Designing a minibinder against benzoyl-CoA oxygenase component B

Target, archaeal benzoyl-CoA oxygenase component B: MSTRGIKTGKYKKIRKFETPMELPEEYRSLLLKMLFVQADTEFASVEQHRDWQTDAPTAEDRWVLSRIVTDEVRHGLTMIRLLKEFGADGERAIDKLMKRRMGEHTLDAFNYEFKNWAHVCAFTCFVDRVGLYQLESFYECSFAPLARQIPLMLNEEQLHIGFGFNGLRKIIERDDIPGTIEDVQEAVNYWIPKALDMFGNSDSKNAELAQELGIKRWQNEEMRDRYYKEISGLCESLGIDTPPFKSDLGIF

Starting binder: GLSETEVEAEQYIIKYFNDTLEKLFRSFSGDSSSESQQEFIKELEDFVEEVEDFLDNVRDFFQ

This is the structural model for those sequences.
């Protein structure tokens, strides 16, 4: 199979681009879609957490959650600024983002409210963890403006998923935190299948093309397999059952 | 746990955050005009700047 443009493989160093005007059309179109989805998930997450700054069980939880939400707004703003550089296409993408509501977000996991505190913690631990894999995949993106944003976003996402895991641990271990290990198991059974779907189809042509163009480093199924291995260890450490390796939406 | 005075201060802090976030959500409901996009972006910028400063200023209170 032949490759087009800035293919990887024997060329370890891929040309870096500084503006959307420099991008080949196929690259530009794909990158625009990926930036849109990233922005969409960031703002959807803000929407999902909306009432939890009041309802989180401790003052520290409320402060940390408020900081997490603020980080998500900044991440979304970062994507908006990148989209603005795409001219009219970017402006149309931003317009679409402004109109989206719960139930309309591209990634299914972002279309549901949180049932209880265990759900907040499980989402933060396991759904946001998918975001970490995706951001690492962009680490050396050939679109330099995006690549420059990744180190800070990665650092913040690491802190977020740590909060989520610690939150689940506290529910299980502390009597003063609402919830039970059964609530944790239920939340994990709900969110991990949705998280697994966020990696996309195993045979995604868009993911293949993104890797060929130097936009992202890894294929969907490789990330999903590594993620499942990691979260299986986390579930074991919490003393809960790992949900089966199974697509919620039937996409893998 | 927090003392009674700390509970009142924390309640004020959380109300401020929630009110500021609600203002941001209203901007998400804006129309699609170019002016609405500029206002949307400005609301995001103002939120991040104001709220990050606020959270930094009250950090020690919660930790």
């Amino acid at each position: 199979m032949s490759t087009r443009g800035i293919k990887t493989g024997k060329y370890k160093k891929i040309r870096k681009f500084e503006t959307p005007m420099e991008l080949p059309e196929e690259y530009r179109s794909l990158l625009l879609k990926m930036l849109f989805v990233q922005a969409d998930t960031e703002f959807a997450s803000v929407e999902q957490h909306r009432d939890w700054q009041t309802d989180a069980p401790t003052a520290e939880d409320r402060w940390v959650l408020s900081r997490i939400v603020t980080d998500e707004v900044r991440h979304g703003l970062t994507m908006i600024r990148l989209l603005k550089e795409f001219g009219a296409d970017g402006e149309r993408a931003i317009d679409k983002l402004m109109k989206r509501r719960m139930g309309e977000h591209t990634l299914d996991a972002f279309n549901y409210e949180f049932k209880n505190w265990a759900h907040v913690c499980a989402f933060t631990c396991f759904v946001d963890r998918v975001g970490l894999y995706q951001l690492e995949s962009f680490y050396e993106c050939s679109f330099a403006p995006l690549a420059r944003q990744i180190p800070l976003m990665l650092n913040e996402e690491q802190l977020h998923i740590g909060f989520g895991f610690n939150g689940l641990r506290k529910i299980i271990e502390r009597d003063d935190i609402p919830g039970t290990i059964e609530d944790v198991q239920e939340a994990v059974n709900y969110w991990i299948p949705k998280a697994l779907d966020m990696f996309g189809n195993s045979d995604s042509k868009n993911a293949e093309l993104a890797q060929e163009l130097g936009i992202k480093r890894w294929q969907n199924e490789e990330m999903r397999d590594r993620y499942y291995k990691e979260i299986s260890g986390l579930c074991e450490s919490l003393g809960i059952d790992t949900p089966p390796f199974k697509s919620d939406l039937g996409i893998f | 746990g927090l003392s009674e005075t700390e509970v009142e201060a924390e309640q004020y802090i959380i109300k401020y955050f929630n009110d500021t976030l609600e203002k941001l959500f209203r901007s998400f409901s804006g129309d699609s005009s170019s002016e609405s996009q500029q206002e949307f972006i400005k609301e995001l910028e103002d939120f991040v700047e104001e709220v990050e400063d606020f959270l930094d200023n009250v950090r020690d209170f919660f930790q």

All structures and outcomes here are computed predictions, and none has been tested in the laboratory.

1. What does Glu52Asp, in the binder's second helix, do to the starting design? Predicted binding is essentially unchanged. Glu52 packs against the target's Thr70 and forms a salt bridge with Arg74, but lies near the like charge of Asp71. The shorter aspartate gives up the packing, avoids Asp71 and pairs with both Arg67 and Arg74. These changes may cancel out, and the starting design remains the incumbent.

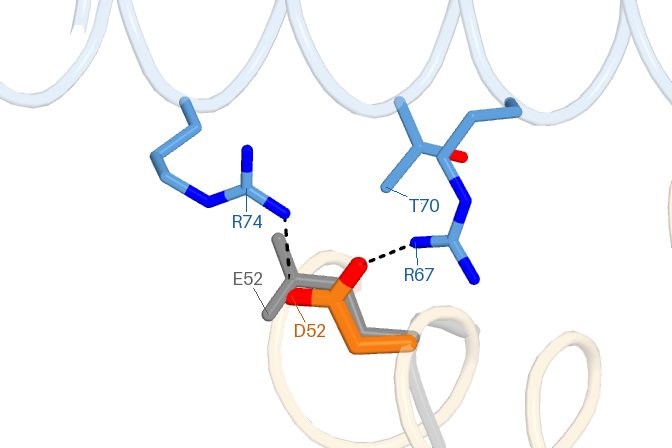
Glu52Asp near the target's Arg67, Thr70 and Arg74, with the old side chain gray, the new one orange and target residues blue. Here and below, any dashes link polar atoms that lie close in one sampled model; the text counts only contacts that most of the models share.

2. How does the binder fare with Leu24Asn, Gln37Ser and Glu45Arg together? Computed binding drops sharply, and the edits are discarded. In the incumbent, Leu24 rests on the target's Val73, Gln37 lies against Glu91, Ile94 and Met98, and Glu45 pairs with Arg81. Lost packing and an arginine facing an arginine could both hurt, but no reliable bound structure emerges, and no single edit can be blamed.

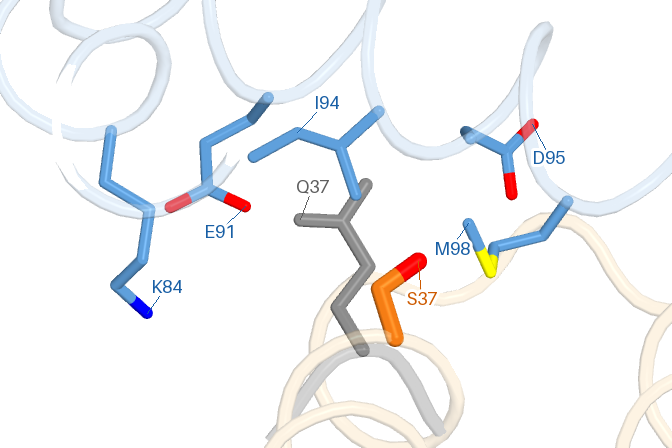
Gln37Ser, shown with the target's Lys84, Glu91, Ile94, Asp95 and Met98.

3. What follows from Leu55Ile in the second helix? The edit is expected to reduce affinity. Both side chains pack against the target's Trp63, Ser66 and Arg67, but the backbone hydrogen bond to Trp63 disappears, and the binder's Phe17 loses hold of Gln53, Ser66 and Val69. Isoleucine branches closer to the backbone, which may alter how the helices sit. Leu55 stays.

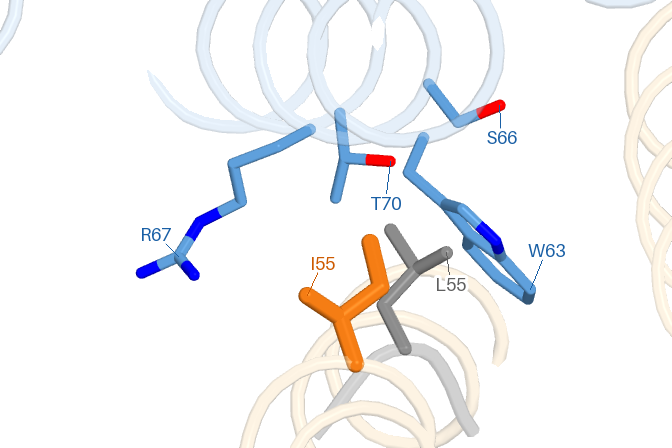
Leu55Ile beside the target's Trp63, Ser66, Arg67 and Thr70.

4. What happens when the second helix receives Leu44Tyr, Val48Leu and Leu55Phe? The result is expected to be a much weaker binder and is set aside. The original side chains cover the target's Phe43 and Leu77, Val73 and Arg74, and Trp63, Ser66 and Arg67, respectively. Every replacement is larger, so crowding is plausible, though the variant has no dependable placement on the target to confirm it.

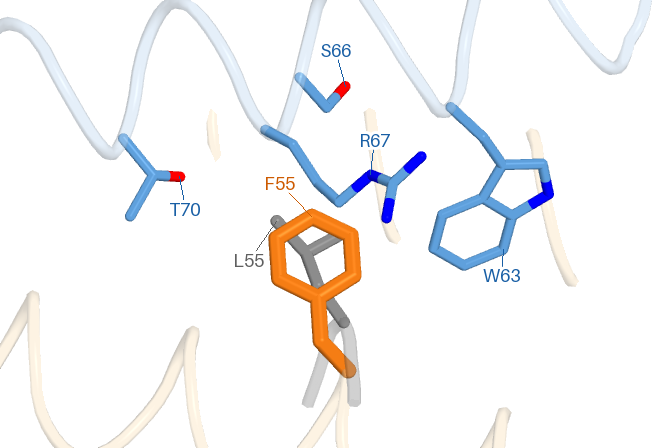
Leu55Phe with the target's Trp63, Ser66, Arg67 and Thr70.

5. Where do Phe17Ser, Phe25Glu and Asp31Met leave the binder? Predicted affinity falls, so the incumbent stands. In the first helix, Ser17 offers a hydrogen bond to the target's Gln53 in place of packing on Gln53, Ser66 and Val69. Glu25 likewise trades packing for a salt bridge with Arg50, while approaching the negative Glu47, and the binder's Glu22 loses its own bridge to Arg50. Loop position 31 contributes little either way. The polar contacts probably fail to repay the lost aromatic surface.

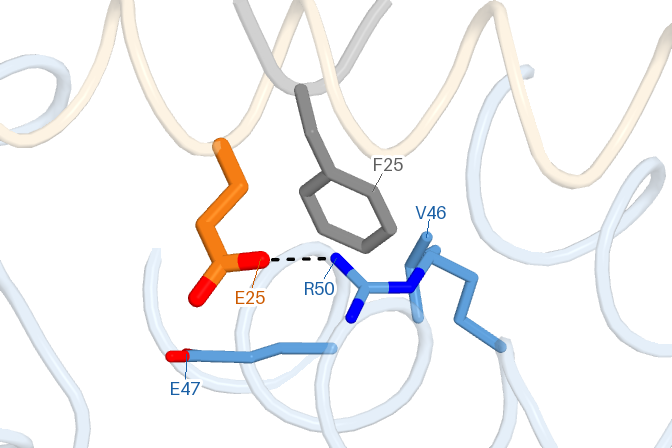
Phe25Glu near the target's Val46, Glu47 and Arg50.

6. What is the effect of Gln37Tyr alone? Predicted binding is greatly reduced, and Gln37 is retained. From the second helix, this glutamine forms a hydrogen bond to the backbone of the target's Glu91 and packs against Glu91, Ile94 and Met98. A bulky, rigid ring may be unable to reproduce that fit, although the tyrosine variant yields no trustworthy complex to inspect.

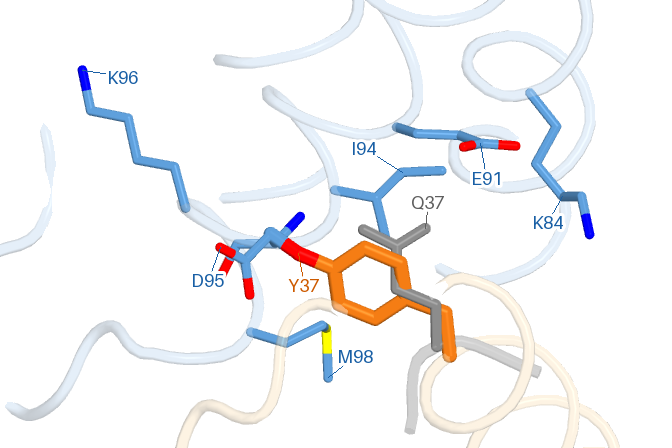
Gln37Tyr among the target's Lys84, Glu91, Ile94, Asp95, Lys96 and Met98.

7. How does Phe25Leu, in the first helix, compare with the incumbent? Computed binding goes up, and this design becomes the incumbent. Leucine keeps the packing against the target's Glu47 and Arg50 but no longer reaches Val46, while the binder's Glu22 comes near the like charge of Asp51. These contacts do not explain the gain. Perhaps a smaller side chain that is still hydrophobic settles in more easily.

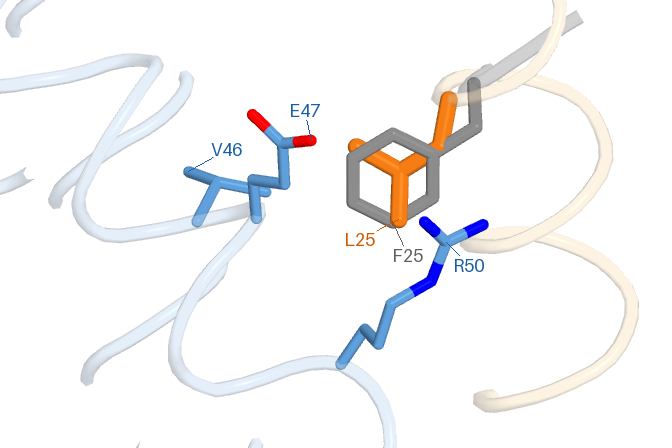
Phe25Leu beside the target's Val46, Glu47 and Arg50.

8. What does Ser29Arg do in the binder's loop? Predicted binding stays about level, and the edit is not adopted. Ser29 makes a backbone hydrogen bond with the target's Arg101, whereas Arg29 only grazes that residue. The bond seems to matter little, and the added positive charge finds no partner.

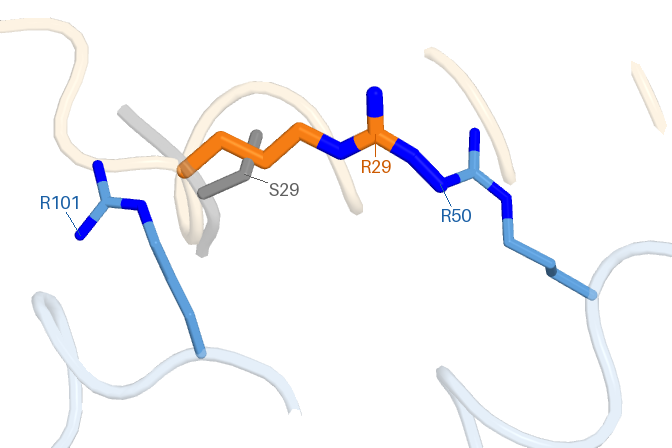
Ser29Arg with the target's Arg50 and Arg101.

9. What comes of combining Glu10Ile, Leu25Ala and Glu45Asp? Predicted affinity falls steeply, and none is kept. Ile10 lacks the glutamate's salt bridge to the target's Arg62 and its packing on Ala59, and Ala25 no longer reaches Glu47 or Arg50. Asp45 still pairs with Arg81 but leaves Leu77. The binder shifts, and its Phe17 loses its contacts too. Loosening both helices at once may account for the loss.

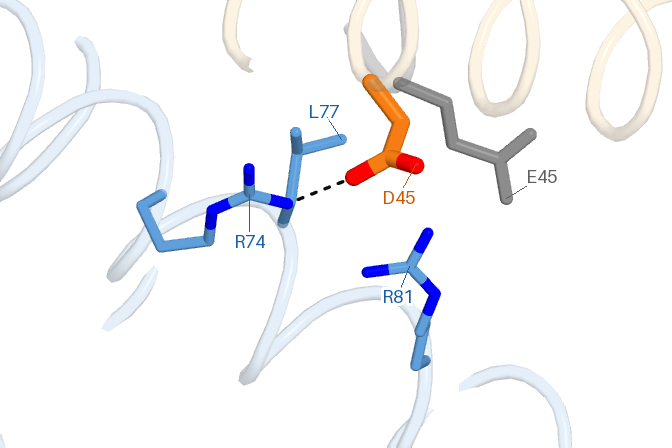
Glu45Asp near the target's Arg74, Leu77 and Arg81.

10. How do Glu10Pro, Phe17Ala and Phe28Met affect the design? Together they are expected to reduce affinity, and the incumbent is unchanged. Pro10 gives up the salt bridge to the target's Arg62, and Ala17 makes none of the phenylalanine's contacts. In the loop, Met28 lies against the target's Met98, where Phe28 met Phe43. Proline may also disturb the first helix, but the effects cannot be separated.

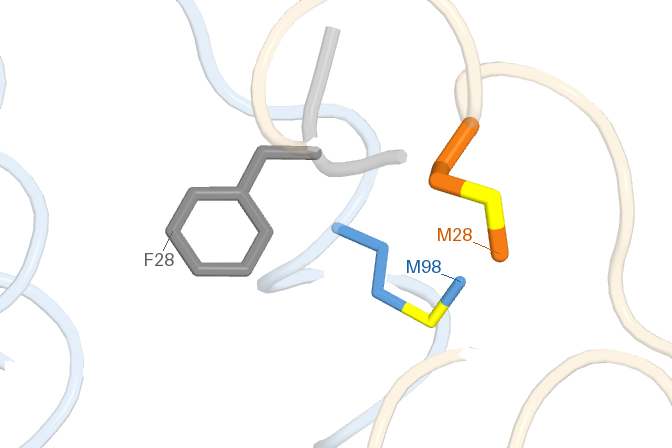
Phe28Met and the target's Met98, with the old binder superimposed on the new pose.

11. What does Ile41Phe bring to the second helix? This variant is expected to be a stronger binder and takes over as the incumbent. Ile41 touches the target's Ile80 and Lys84, while phenylalanine spans Leu77, Ile80, Ile94 and Met98. The ring probably fills this hydrophobic patch more completely. The first helix also adjusts, with the binder's Asn18 moving its hydrogen bond from the target's Thr54 to Asp51.

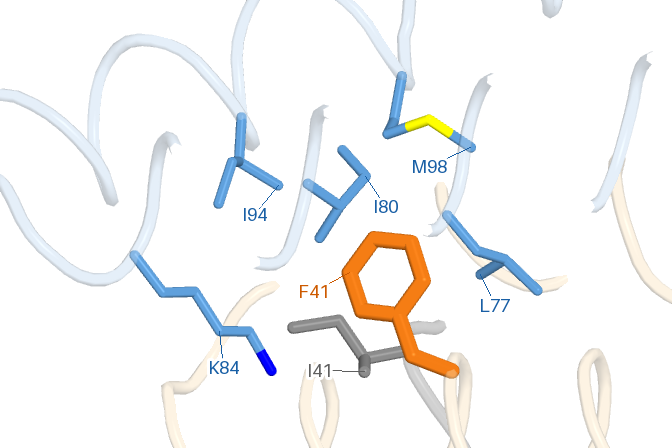
Ile41Phe among the target's Leu77, Ile80, Lys84, Ile94 and Met98.

12. What is the result of Val7Glu, Gln11Tyr and Glu52Gln? Predicted binding is improved, and all three pass into the new incumbent. In the first helix, Glu7 packs on the target's Ala59, where valine only brushed Arg62, and Tyr11 adds Thr54 to the existing contact with Arg62. Gln52 gives up the salt bridge with Arg74 but hydrogen bonds to Arg67, Thr70, Asp71 and Arg74. A neutral amide both donates and accepts hydrogen bonds, which may suit these mixed charges, though the credit belongs to the set.

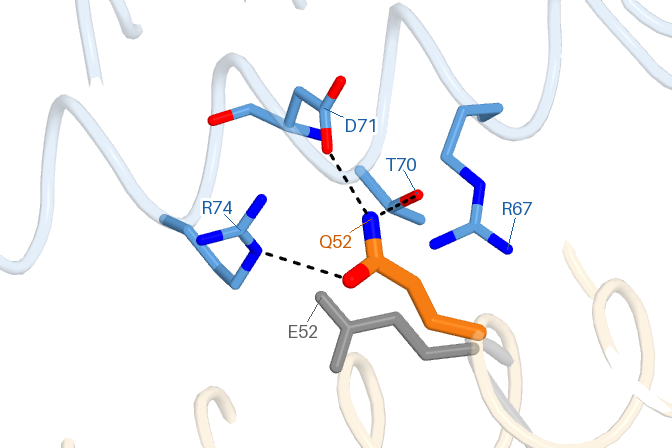
Glu52Gln with the target's Arg67, Thr70, Asp71 and Arg74.

13. How does the binder respond to Gly30Asp in its loop? Computed binding hardly moves, so Gly30 stays. Glycine makes only glancing contact with the target's Asp95 and Lys99. Aspartate packs against Lys99 and forms a salt bridge with it, but also sits near the negative Asp95. Attraction and repulsion may roughly balance.

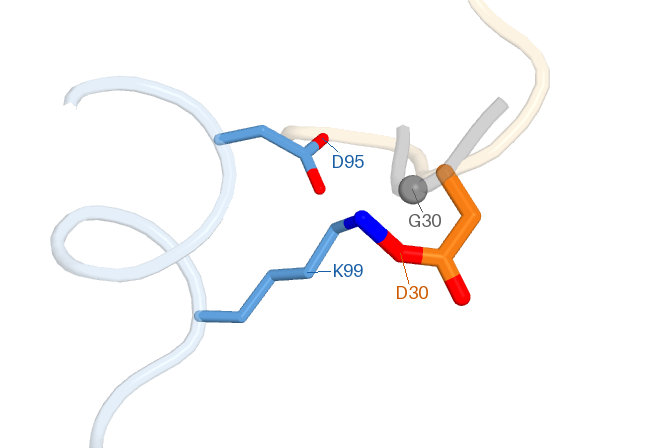
Gly30Asp near the target's Asp95 and Lys99.

14. What happens with Phe41His? Computed binding goes down by a wide margin, and phenylalanine is retained. Histidine still touches the target's Leu77 and Ile80 but loses Lys84, Ile94 and Met98. Its smaller, polar ring appears to cover this greasy patch poorly. Together with the isoleucine comparison, this suggests that both size and hydrophobicity matter here.

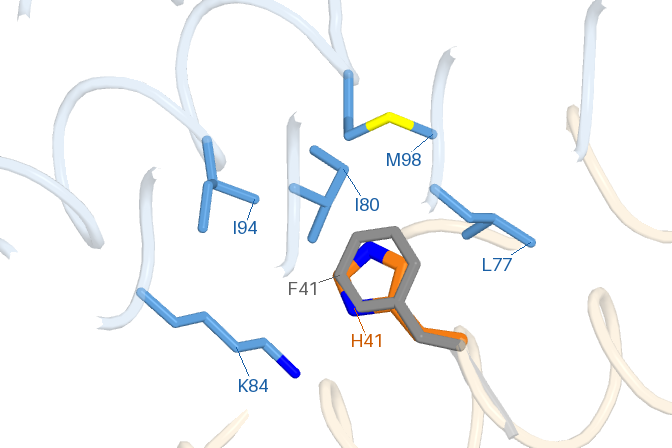
Phe41His beside the target's Leu77, Ile80, Lys84, Ile94 and Met98.

15. What does Leu25Tyr do to the incumbent? It is expected to reduce affinity greatly and is rejected. Leu25 by now packs against the target's Phe43, and tyrosine keeps that contact while adding Val46. Elsewhere, the binder's Asn18 loses a hydrogen bond to Gln53, and its Phe28 leaves Lys99. Since leucine also outperforms phenylalanine here, an aromatic ring may be too bulky, even though it touches more of the target.

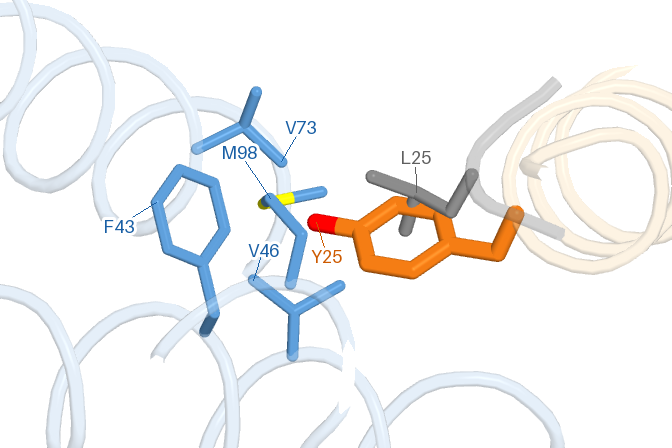
Leu25Tyr with the target's Phe43, Val46, Val73 and Met98.

16. How does Gln38Phe, in the second helix, turn out? Predicted binding is much the same, and the incumbent stays. Either side chain only skims the target's Lys84, so the ring seems to find little surface to bury. The binder's Ser34 gains a hydrogen bond to the target's Glu91 and its Phe41 loses contact with Lys84, with no clear net effect.

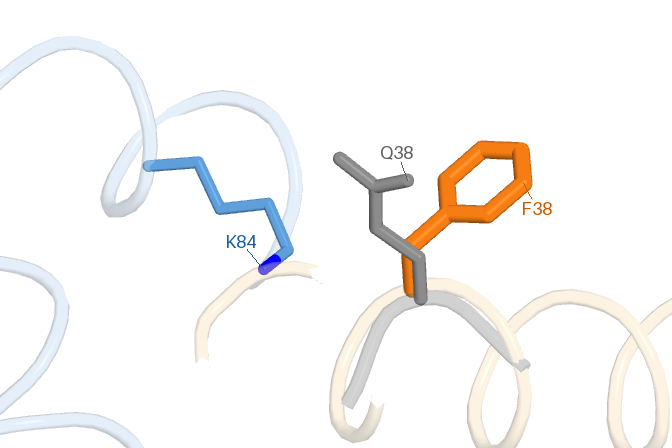
Gln38Phe near the target's Lys84.

The best design is the one from trial 12, carrying Val7Glu, Gln11Tyr, Phe25Leu, Ile41Phe and Glu52Gln. It is expected to be a far stronger binder than the starting design, and its interface is modelled with confidence.

Final binder: GLSETEEEAEYYIIKYFNDTLEKLLRSFSGDSSSESQQEFFKELEDFVEEVQDFLDNVRDFFQ

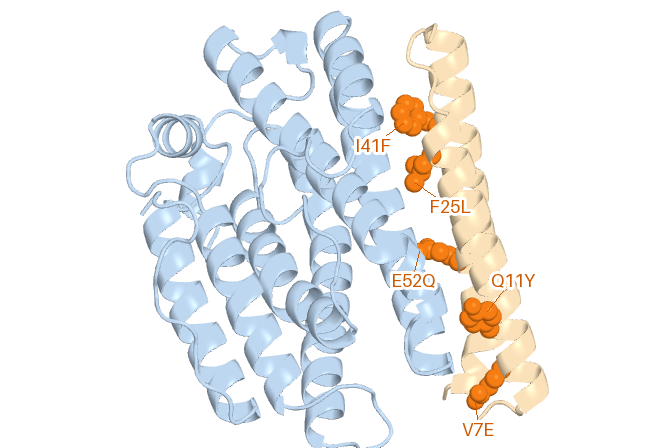
The whole final complex, with the target pale blue, the binder pale orange and the side chains that differ from the start as orange spheres.

For this target, the predictions favor two helices bearing hydrophobic side chains of well-matched size. The clearest preferences are phenylalanine at binder position 41, over the target's Leu77, Ile80, Ile94 and Met98, and leucine at 25, against Phe43. Leucine is also preferred to isoleucine at 55, beside the target's Trp63. The binder's Leu21, Leu44, Val48 and Val51 cover the target's Thr70, Val73 and Leu77, while its Phe28 and Phe62 pack at opposite ends of the site.

Around this core, the favored design pairs its Glu10, Glu22 and Asp56 with the target's Arg62, Arg50 and Arg67, respectively. It places a neutral glutamine at 52 among mixed charges, and Glu7 and Tyr11 near the target's Ala59, Thr54 and Arg62, although these three are tested only together.

The predictions argue against histidine at binder position 41, aromatic rings at 25 and tyrosine at 37, and against combinations that strip away packing or enlarge several core side chains at once. The edits tried at peripheral positions 29, 30 and 38 bring no clear predicted gain, even when they add a salt bridge.